A binder for this site on an archaeal PTS EIIB type-2 domain-containing protein faced several kinds of chemistry at once. A glycine-rich loop offered mostly backbone, while the adjoining helical surface displayed a tryptophan and isoleucines among charged side chains.

Target sequence: MAYRILIVTGVGTGGWTSKIAADRVQEELRKRGFEVETKTCMVADLKILLKSWKPDVLISLIGEPTDLQVPEEIPIFNGICLISGVGMEPLLNDIIKILKKKTA

Starting antibody Fv: VH: QVQLVQSGAEVKKPGASVKVSCKASGYTFTNYDMHWVRQAPGQGLEWMGYILIRFGFTKYNEKFRGKATMTSDTSASTAYMELSSLRSDDTAVYYCARTPDDGYYMDYWGQGTTVTVSS VL: DIVMTQSPSTLSASVGDRVTITCKASQDIKNELAWYQQKPGKAPKLLISDATTLQSGVPSRFSGSGSGTEFTLTISSLQPDDFATYFCQQYYTSSDTFGQGTKLEIK

Structure prediction before any mutation:
């Protein structure tokens, strides 16, 4: 039922930084009527996690996500704006477009 | 060995300001985030806010918004907390405490800085 | 904000006693709770993270249990070094909160 959002972290973006980002995206999507659950994952653990938990959307806190080994069907976004809370609207709009396609 | 060493006790008059420092050693400063916690005499622990060291972003407990300012100097591995417009009820011990890169609990604490505000 | 309520506020006990301290959250915080020990004039010391994970160097007589809204800290056989104030802390939200504390005193 809930859409699955995975926050991918690296050194220095785990811990509280990732908690802030996950909380923000969850809160903002829920305000817009989407039931979501979030998980955070260090990039080193990503391959193993994807074997057992398939996210609808992946959000990277490690900058440009060009080096991630993720199935092409999982859309990947840069989530740095979720850390500051500034300029989030374009990201949220793009995520919503993806989530609406999955229900249609 | 992880260590957080805070600046010494301060005695201030109402209306003044104080800047408490927290110098970190024994770990990579930018990989961990810093929280500030206060404890008024005979009272419990009160979370004041955090600074995300790598990014410089802060969040304050609403009670301390406009009262507290948290900053850091990554070249000196030091976090700072400044209190403005001091009142007698700001008298407390102020702690810095770090959180790890893979958790949210406060694993190491500074020794505390006593700030006394009296006229 | 999530309110953390500890009970009892003060607990009198003797060396060798089994001691239980309770922390209740005003909403479901899953396992995102830590326990701290504080002695007079000292900073708090982390004992237990994520409700049940004992920190390195903490004696095995300390244990944590619970999830959701109710959590307990247990000291299986109280030692003289254990007389202190104990705080729980939730970090389920990014607006962190502590319980009011439980003072453990010699009977």

All structures and outcomes here were computed, with each verdict resting on a predicted interface rather than an assay. Binder residues carry H: or L: for the heavy or light chain and are numbered sequentially along each; target residues have no prefix. Each variant was made from, and compared with, the best design so far, called the reference.

## Variant 1: H:F55

The replacement H:F55->Y added a hydroxyl to a CDR-H2 ring that lay against T13, T17 and I83. Predicted affinity fell sharply. No reliable pose emerged, but the hydroxyl may have lacked room or a hydrogen-bond partner.

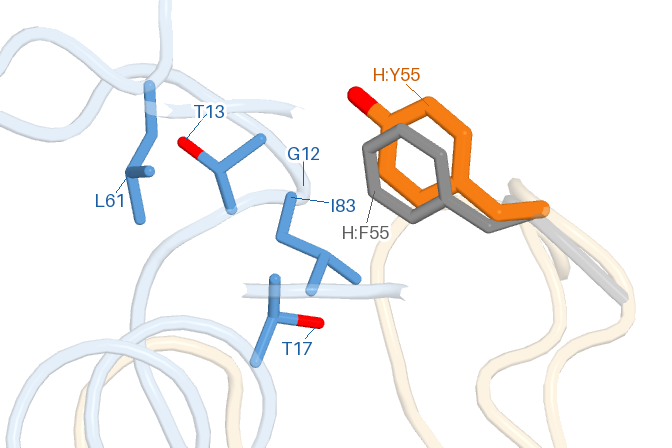
H:F55->Y overlaid on the reference pose near T13, T17 and I83, with the old side chain gray, the new one orange and target residues blue. Dashes in these pictures mark polar contacts in a single prediction; the discussion ignores those that don't recur across predictions.

## Variant 2: L:E32

In CDR-L1, L:E32->Y exchanged the glutamate that formed a salt bridge with K19 for a neutral aromatic residue. This was predicted to be severely damaging. The binding geometry became uncertain, and the lost charge pairing was the likeliest cause.

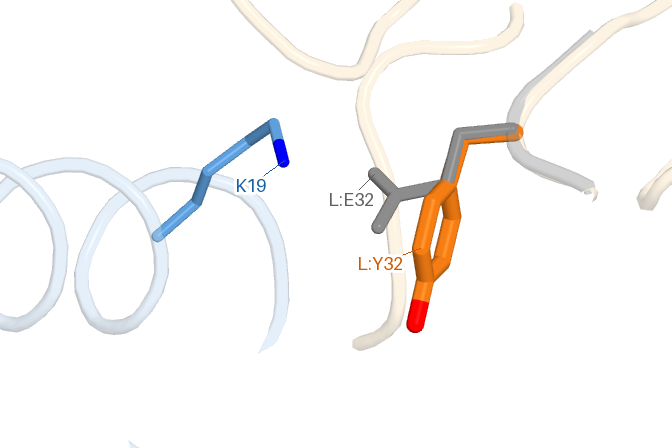
L:E32->Y overlaid on the reference pose beside K19.

## Variant 3: H:R54

H:R54->A cut back a CDR-H2 arginine that rested on G12 in the target loop. The variant came out behind in the prediction, without a dependable pose. A methyl group was probably too short to cover the loop.

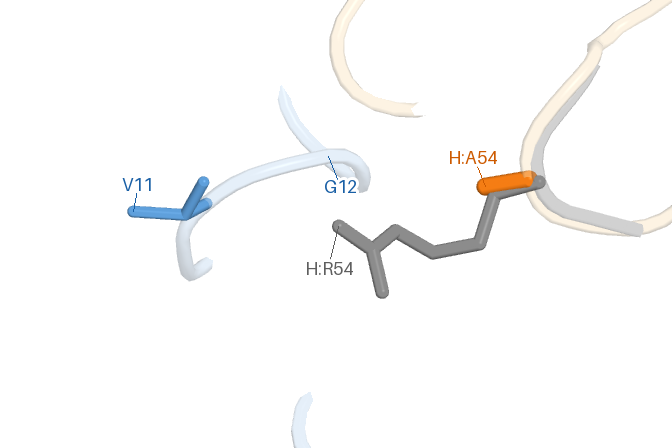
H:R54->A superimposed on the reference near V11 and G12.

## Variant 4: H:R54

H:R54->S put a small polar side chain in place of the same arginine over G12. Predicted affinity decreased. The new contacts could not be assigned, but a hydroxyl apparently supplied no substitute for arginine's reach or charge.

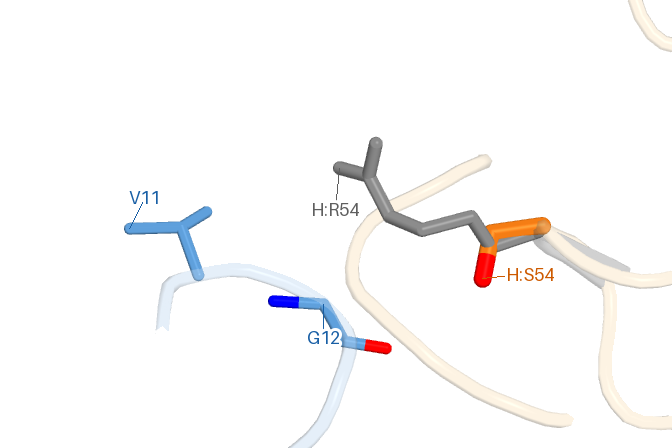
H:R54->S superimposed on the reference near V11 and G12.

## Variant 5: L:S94

L:S94->Y enlarged a CDR-L3 residue that touched W16. The replacement was predicted to be damaging and left the complex poorly defined. Although aromatic rings often pair well with tryptophan, this position may have been too cramped for one.

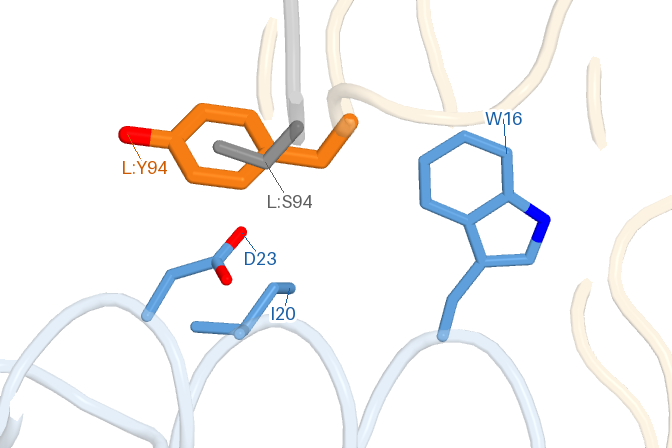
L:S94->Y with W16, I20 and D23.

## Variant 6: H:Y50

H:Y50->F removed the hydroxyl from a CDR-H2 ring seated against W16 and I20. Predicted affinity rose, and this variant became the reference. Phenylalanine kept both contacts. Elsewhere, H:D101 gained a hydrogen bond to the T13 backbone and L:Y91 met W16, while H:F57 left I83. A wholly nonpolar ring plausibly suited this hydrophobic patch because it had no hydroxyl to strip of water.

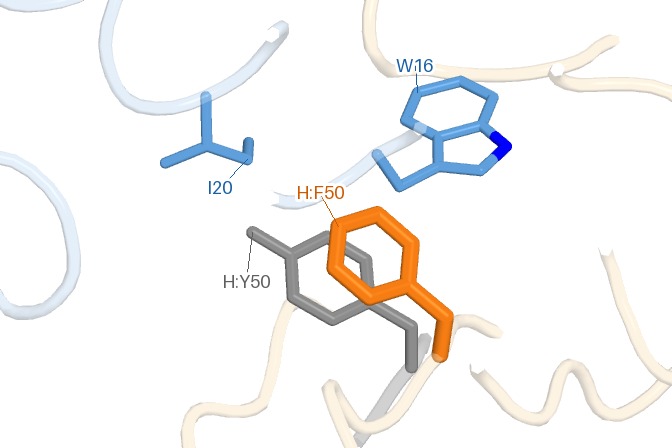
H:Y50->F beside W16 and I20.

## Variant 7: H:R54

With H:R54->G, the side chain lying on G12 was removed altogether. The variant came out far behind in the prediction and could not be placed reliably. As with alanine and serine, lost reach was a likely cause, perhaps compounded by glycine loosening CDR-H2.

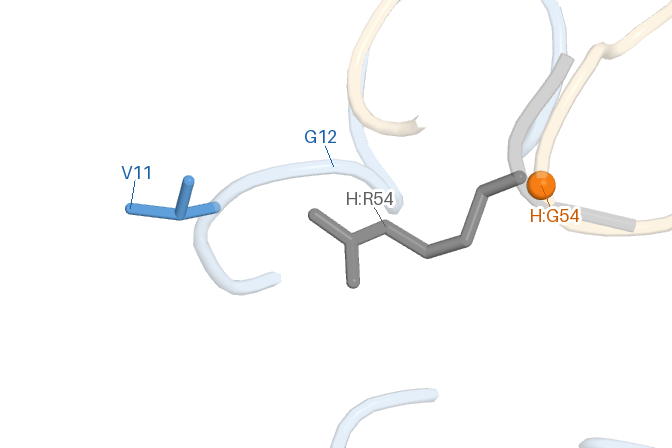
H:R54->G overlaid on the reference pose by V11 and G12.

## Variant 8: H:D101

H:D101->K reversed a charge in CDR-H3. The aspartate had touched V11 and G12, hydrogen-bonded to the backbone of G12, T13 and G14, and bonded to G15 backbone to backbone. Predicted affinity decreased steeply, and no trustworthy pose remained. Backbone NH groups in glycine-rich loops often cradle an anion, and lysine could not have accepted their hydrogen bonds.

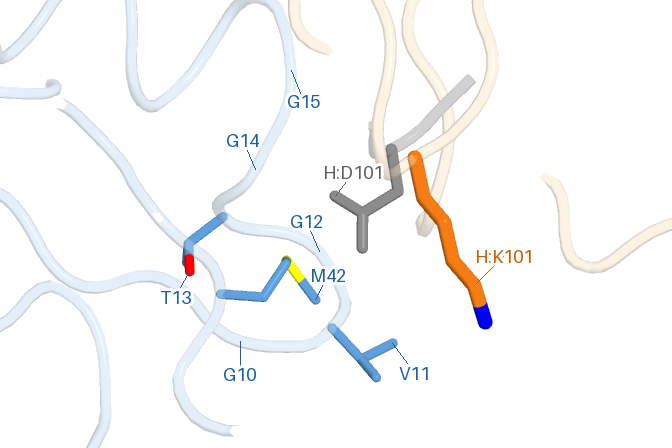
H:D101->K at the target segment from G10 to G15.

## Variant 9: H:D33

H:D33->Y placed a large ring in CDR-H1, where aspartate had only grazed G14, W16 and T17. It was predicted to be highly damaging. With no credible pose, the sparse original contacts did not explain the result; crowding and loss of charge were both possible.

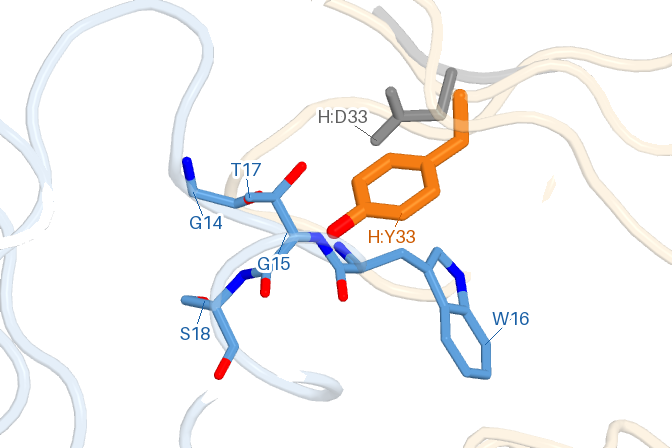
H:D33->Y superimposed on the reference near G14, W16 and T17.

## Variant 10: H:F55

H:F55->K substituted a flexible cation for the ring contacting T13, T17 and I83. A large fall in predicted affinity followed, and the pose was unresolved. Together with the tyrosine result, this suggested a niche that disfavored side chains with polar tips.

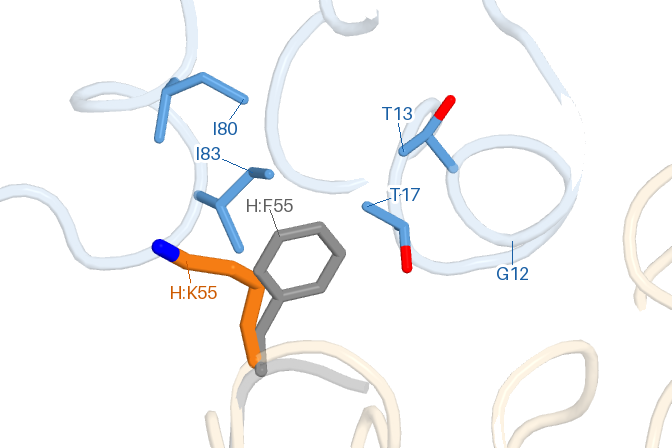
H:F55->K overlaid on the reference pose near T13, T17 and I83.

## Variant 11: H:D101

H:D101->S traded the carboxylate bonded to the backbone of G12, T13 and G14 for a hydroxyl. Predicted affinity fell. Serine merely brushed G12, G14 and G15, and H:R54 lost G12. H:F57 shifted from S84 to I20, and L:S94 reached K19. A short neutral group seemed unable to hold the loop as aspartate had.

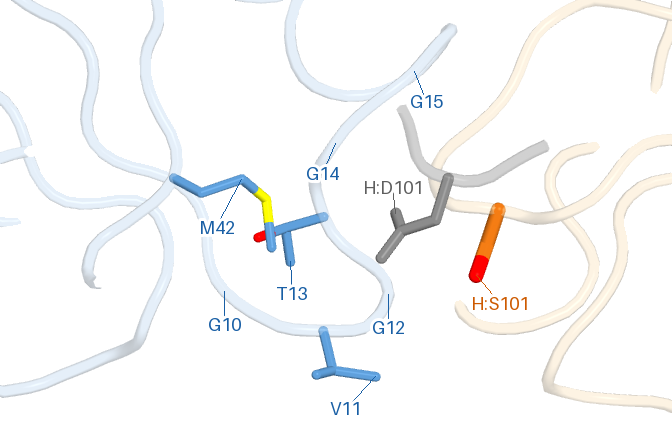
H:D101->S at the target segment from G10 to G15.

## Variant 12: H:D102

H:D102->G deleted the neighboring CDR-H3 side chain, at a position that scarcely met G15. In the prediction, this variant came out behind. Glycine skimmed G14 and G15, while H:D101 lost its bonds to T13 and G15 and H:R54 parted from G12. The aspartate may have acted indirectly, by keeping CDR-H3 in shape.

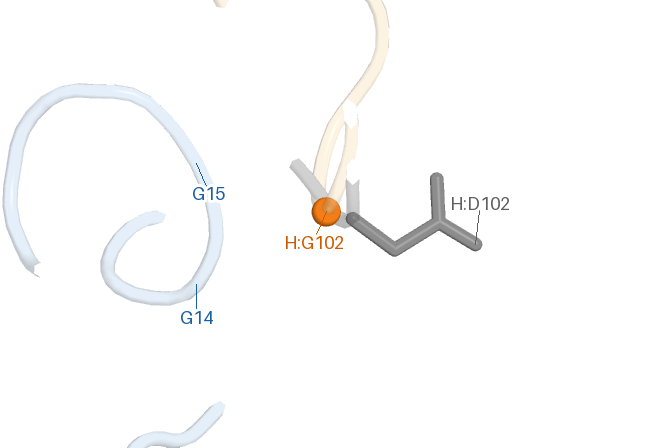
H:D102->G near G14 and G15.

## Variant 13: H:L52

H:L52->A shortened a CDR-H2 leucine nestled against W16 and T17. The replacement was predicted to be damaging. Alanine retained only a faint contact with T17. Although L:S94 gained K19, L:Y91 lost W16, and H:D101 gave up its G12 packing and T13 bond. Leucine's bulk probably both covered the helix and steadied nearby contacts.

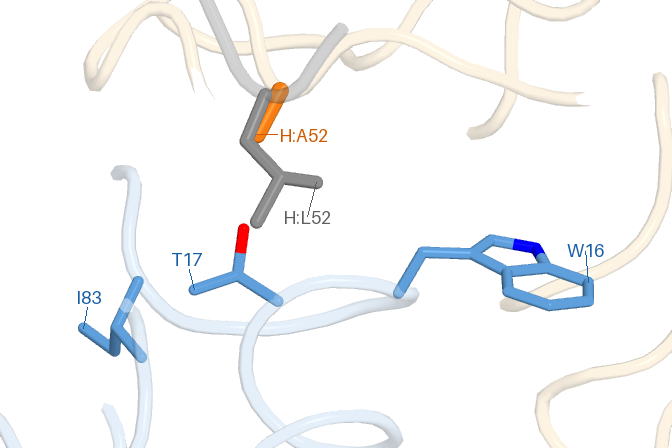
H:L52->A with W16, T17 and I83.

## Variant 14: H:F57

H:F57->V introduced a smaller, branched side chain where the CDR-H2 ring leaned on S84. Predicted affinity increased, and the replacement joined H:Y50->F in the reference. Valine contacted both I83 and S84, suggesting that a compact hydrophobic group fitted this surface more closely.

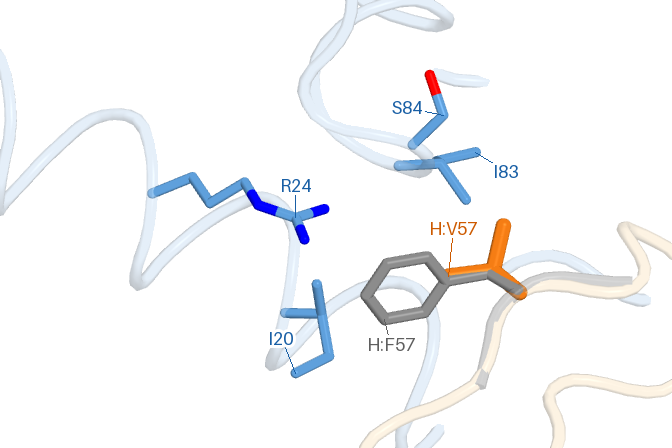
H:F57->V with I20, R24, I83 and S84.

## Variant 15: L:D96

L:D96->S neutralized a CDR-L3 residue lying against W16. This was predicted to be advantageous and was carried into the reference. Serine preserved the contact, and H:K59 now touched I20. The likely benefit was that a hydroxyl costs less to bury beside an indole than a carboxylate does.

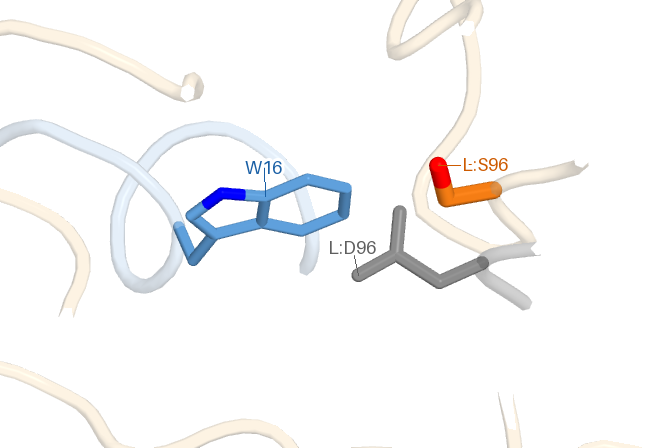
L:D96->S beside W16.

## Variant 16: H:F50

H:F50->Y restored the hydroxyl to the ring spanning W16 and I20. Predicted affinity decreased, so phenylalanine stayed. Tyrosine held W16 but lost I20, as did H:K59 and L:S94. Comparisons in both directions thus suggested that the hydroxyl was poorly accommodated at this patch.

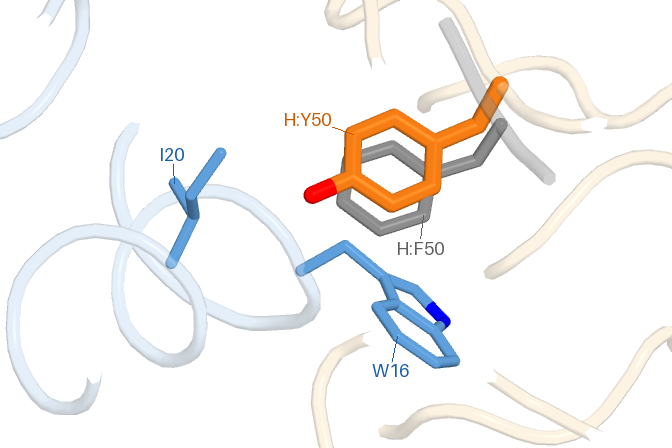
H:F50->Y beside W16 and I20.

## Variant 17: H:G103

H:G103->N added an amide side chain to a CDR-H3 position in marginal contact with G15 and W16. It was predicted to be tolerated, with essentially no change, and the reference kept glycine. Asparagine remained just as peripheral, which probably explained the result, although H:D101 gained a backbone-to-backbone hydrogen bond with G14.

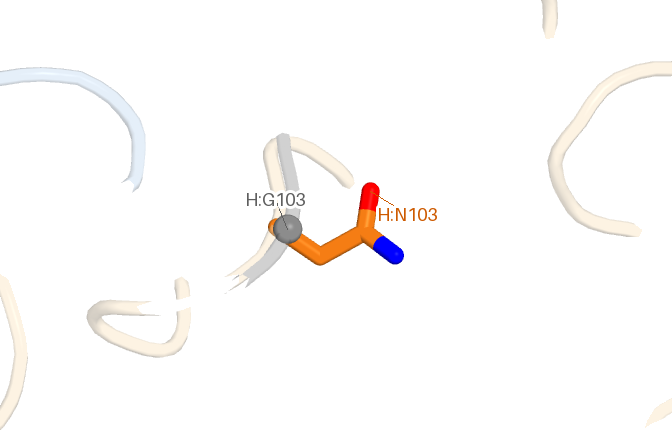
H:G103->N, with no target residue near enough to be drawn.

## What the target favored

The best design combined H:Y50->F, H:F57->V and L:D96->S. It came out far ahead of the start in the prediction, with an interface modelled at moderate confidence.

Final sequences: VH: QVQLVQSGAEVKKPGASVKVSCKASGYTFTNYDMHWVRQAPGQGLEWMGFILIRFGVTKYNEKFRGKATMTSDTSASTAYMELSSLRSDDTAVYYCARTPDDGYYMDYWGQGTTVTVSS VL: DIVMTQSPSTLSASVGDRVTITCKASQDIKNELAWYQQKPGKAPKLLISDATTLQSGVPSRFSGSGSGTEFTLTISSLQPDDFATYFCQQYYTSSSTFGQGTKLEIK

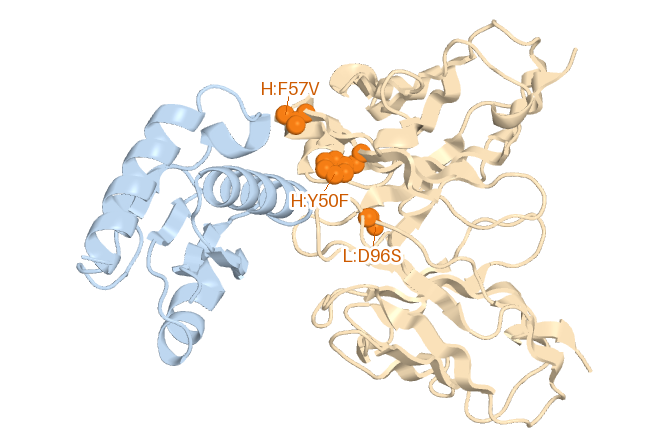
The whole final complex, with the target pale blue, the binder pale orange and side chains that differ from the start as orange spheres.

The predictions favored a largely uncharged enclosure for W16, formed by H:H35, H:F50, H:L52, H:T99, H:Y104, L:Y91, L:S94 and L:S96. Within it, they preferred phenylalanine to tyrosine at H:50, leucine to alanine at H:52, and small neutral serines at L:94 and L:96. In the final model, L:S94 also hydrogen-bonded to D23. Around I83, the preferred pairing was a nonpolar ring at H:55 and a compact valine at H:57.

Charge was favored at particular places: L:E32 opposite K19, and the long H:R54 and acidic H:D101 at the glycine-rich loop. The side-chain bonds of H:D101 were less certain than the preference for aspartate, since the final model showed only its backbone bond to G15. H:D33 and H:D102 also appeared worth keeping despite little direct contact.

The changes to avoid, by these predictions, were polar tips at H:50 and H:55, a carboxylate at L:96, tyrosine at H:33, L:32 or L:94, a positive charge at H:101, and trimming the side chains at H:52, H:54, H:101 or H:102.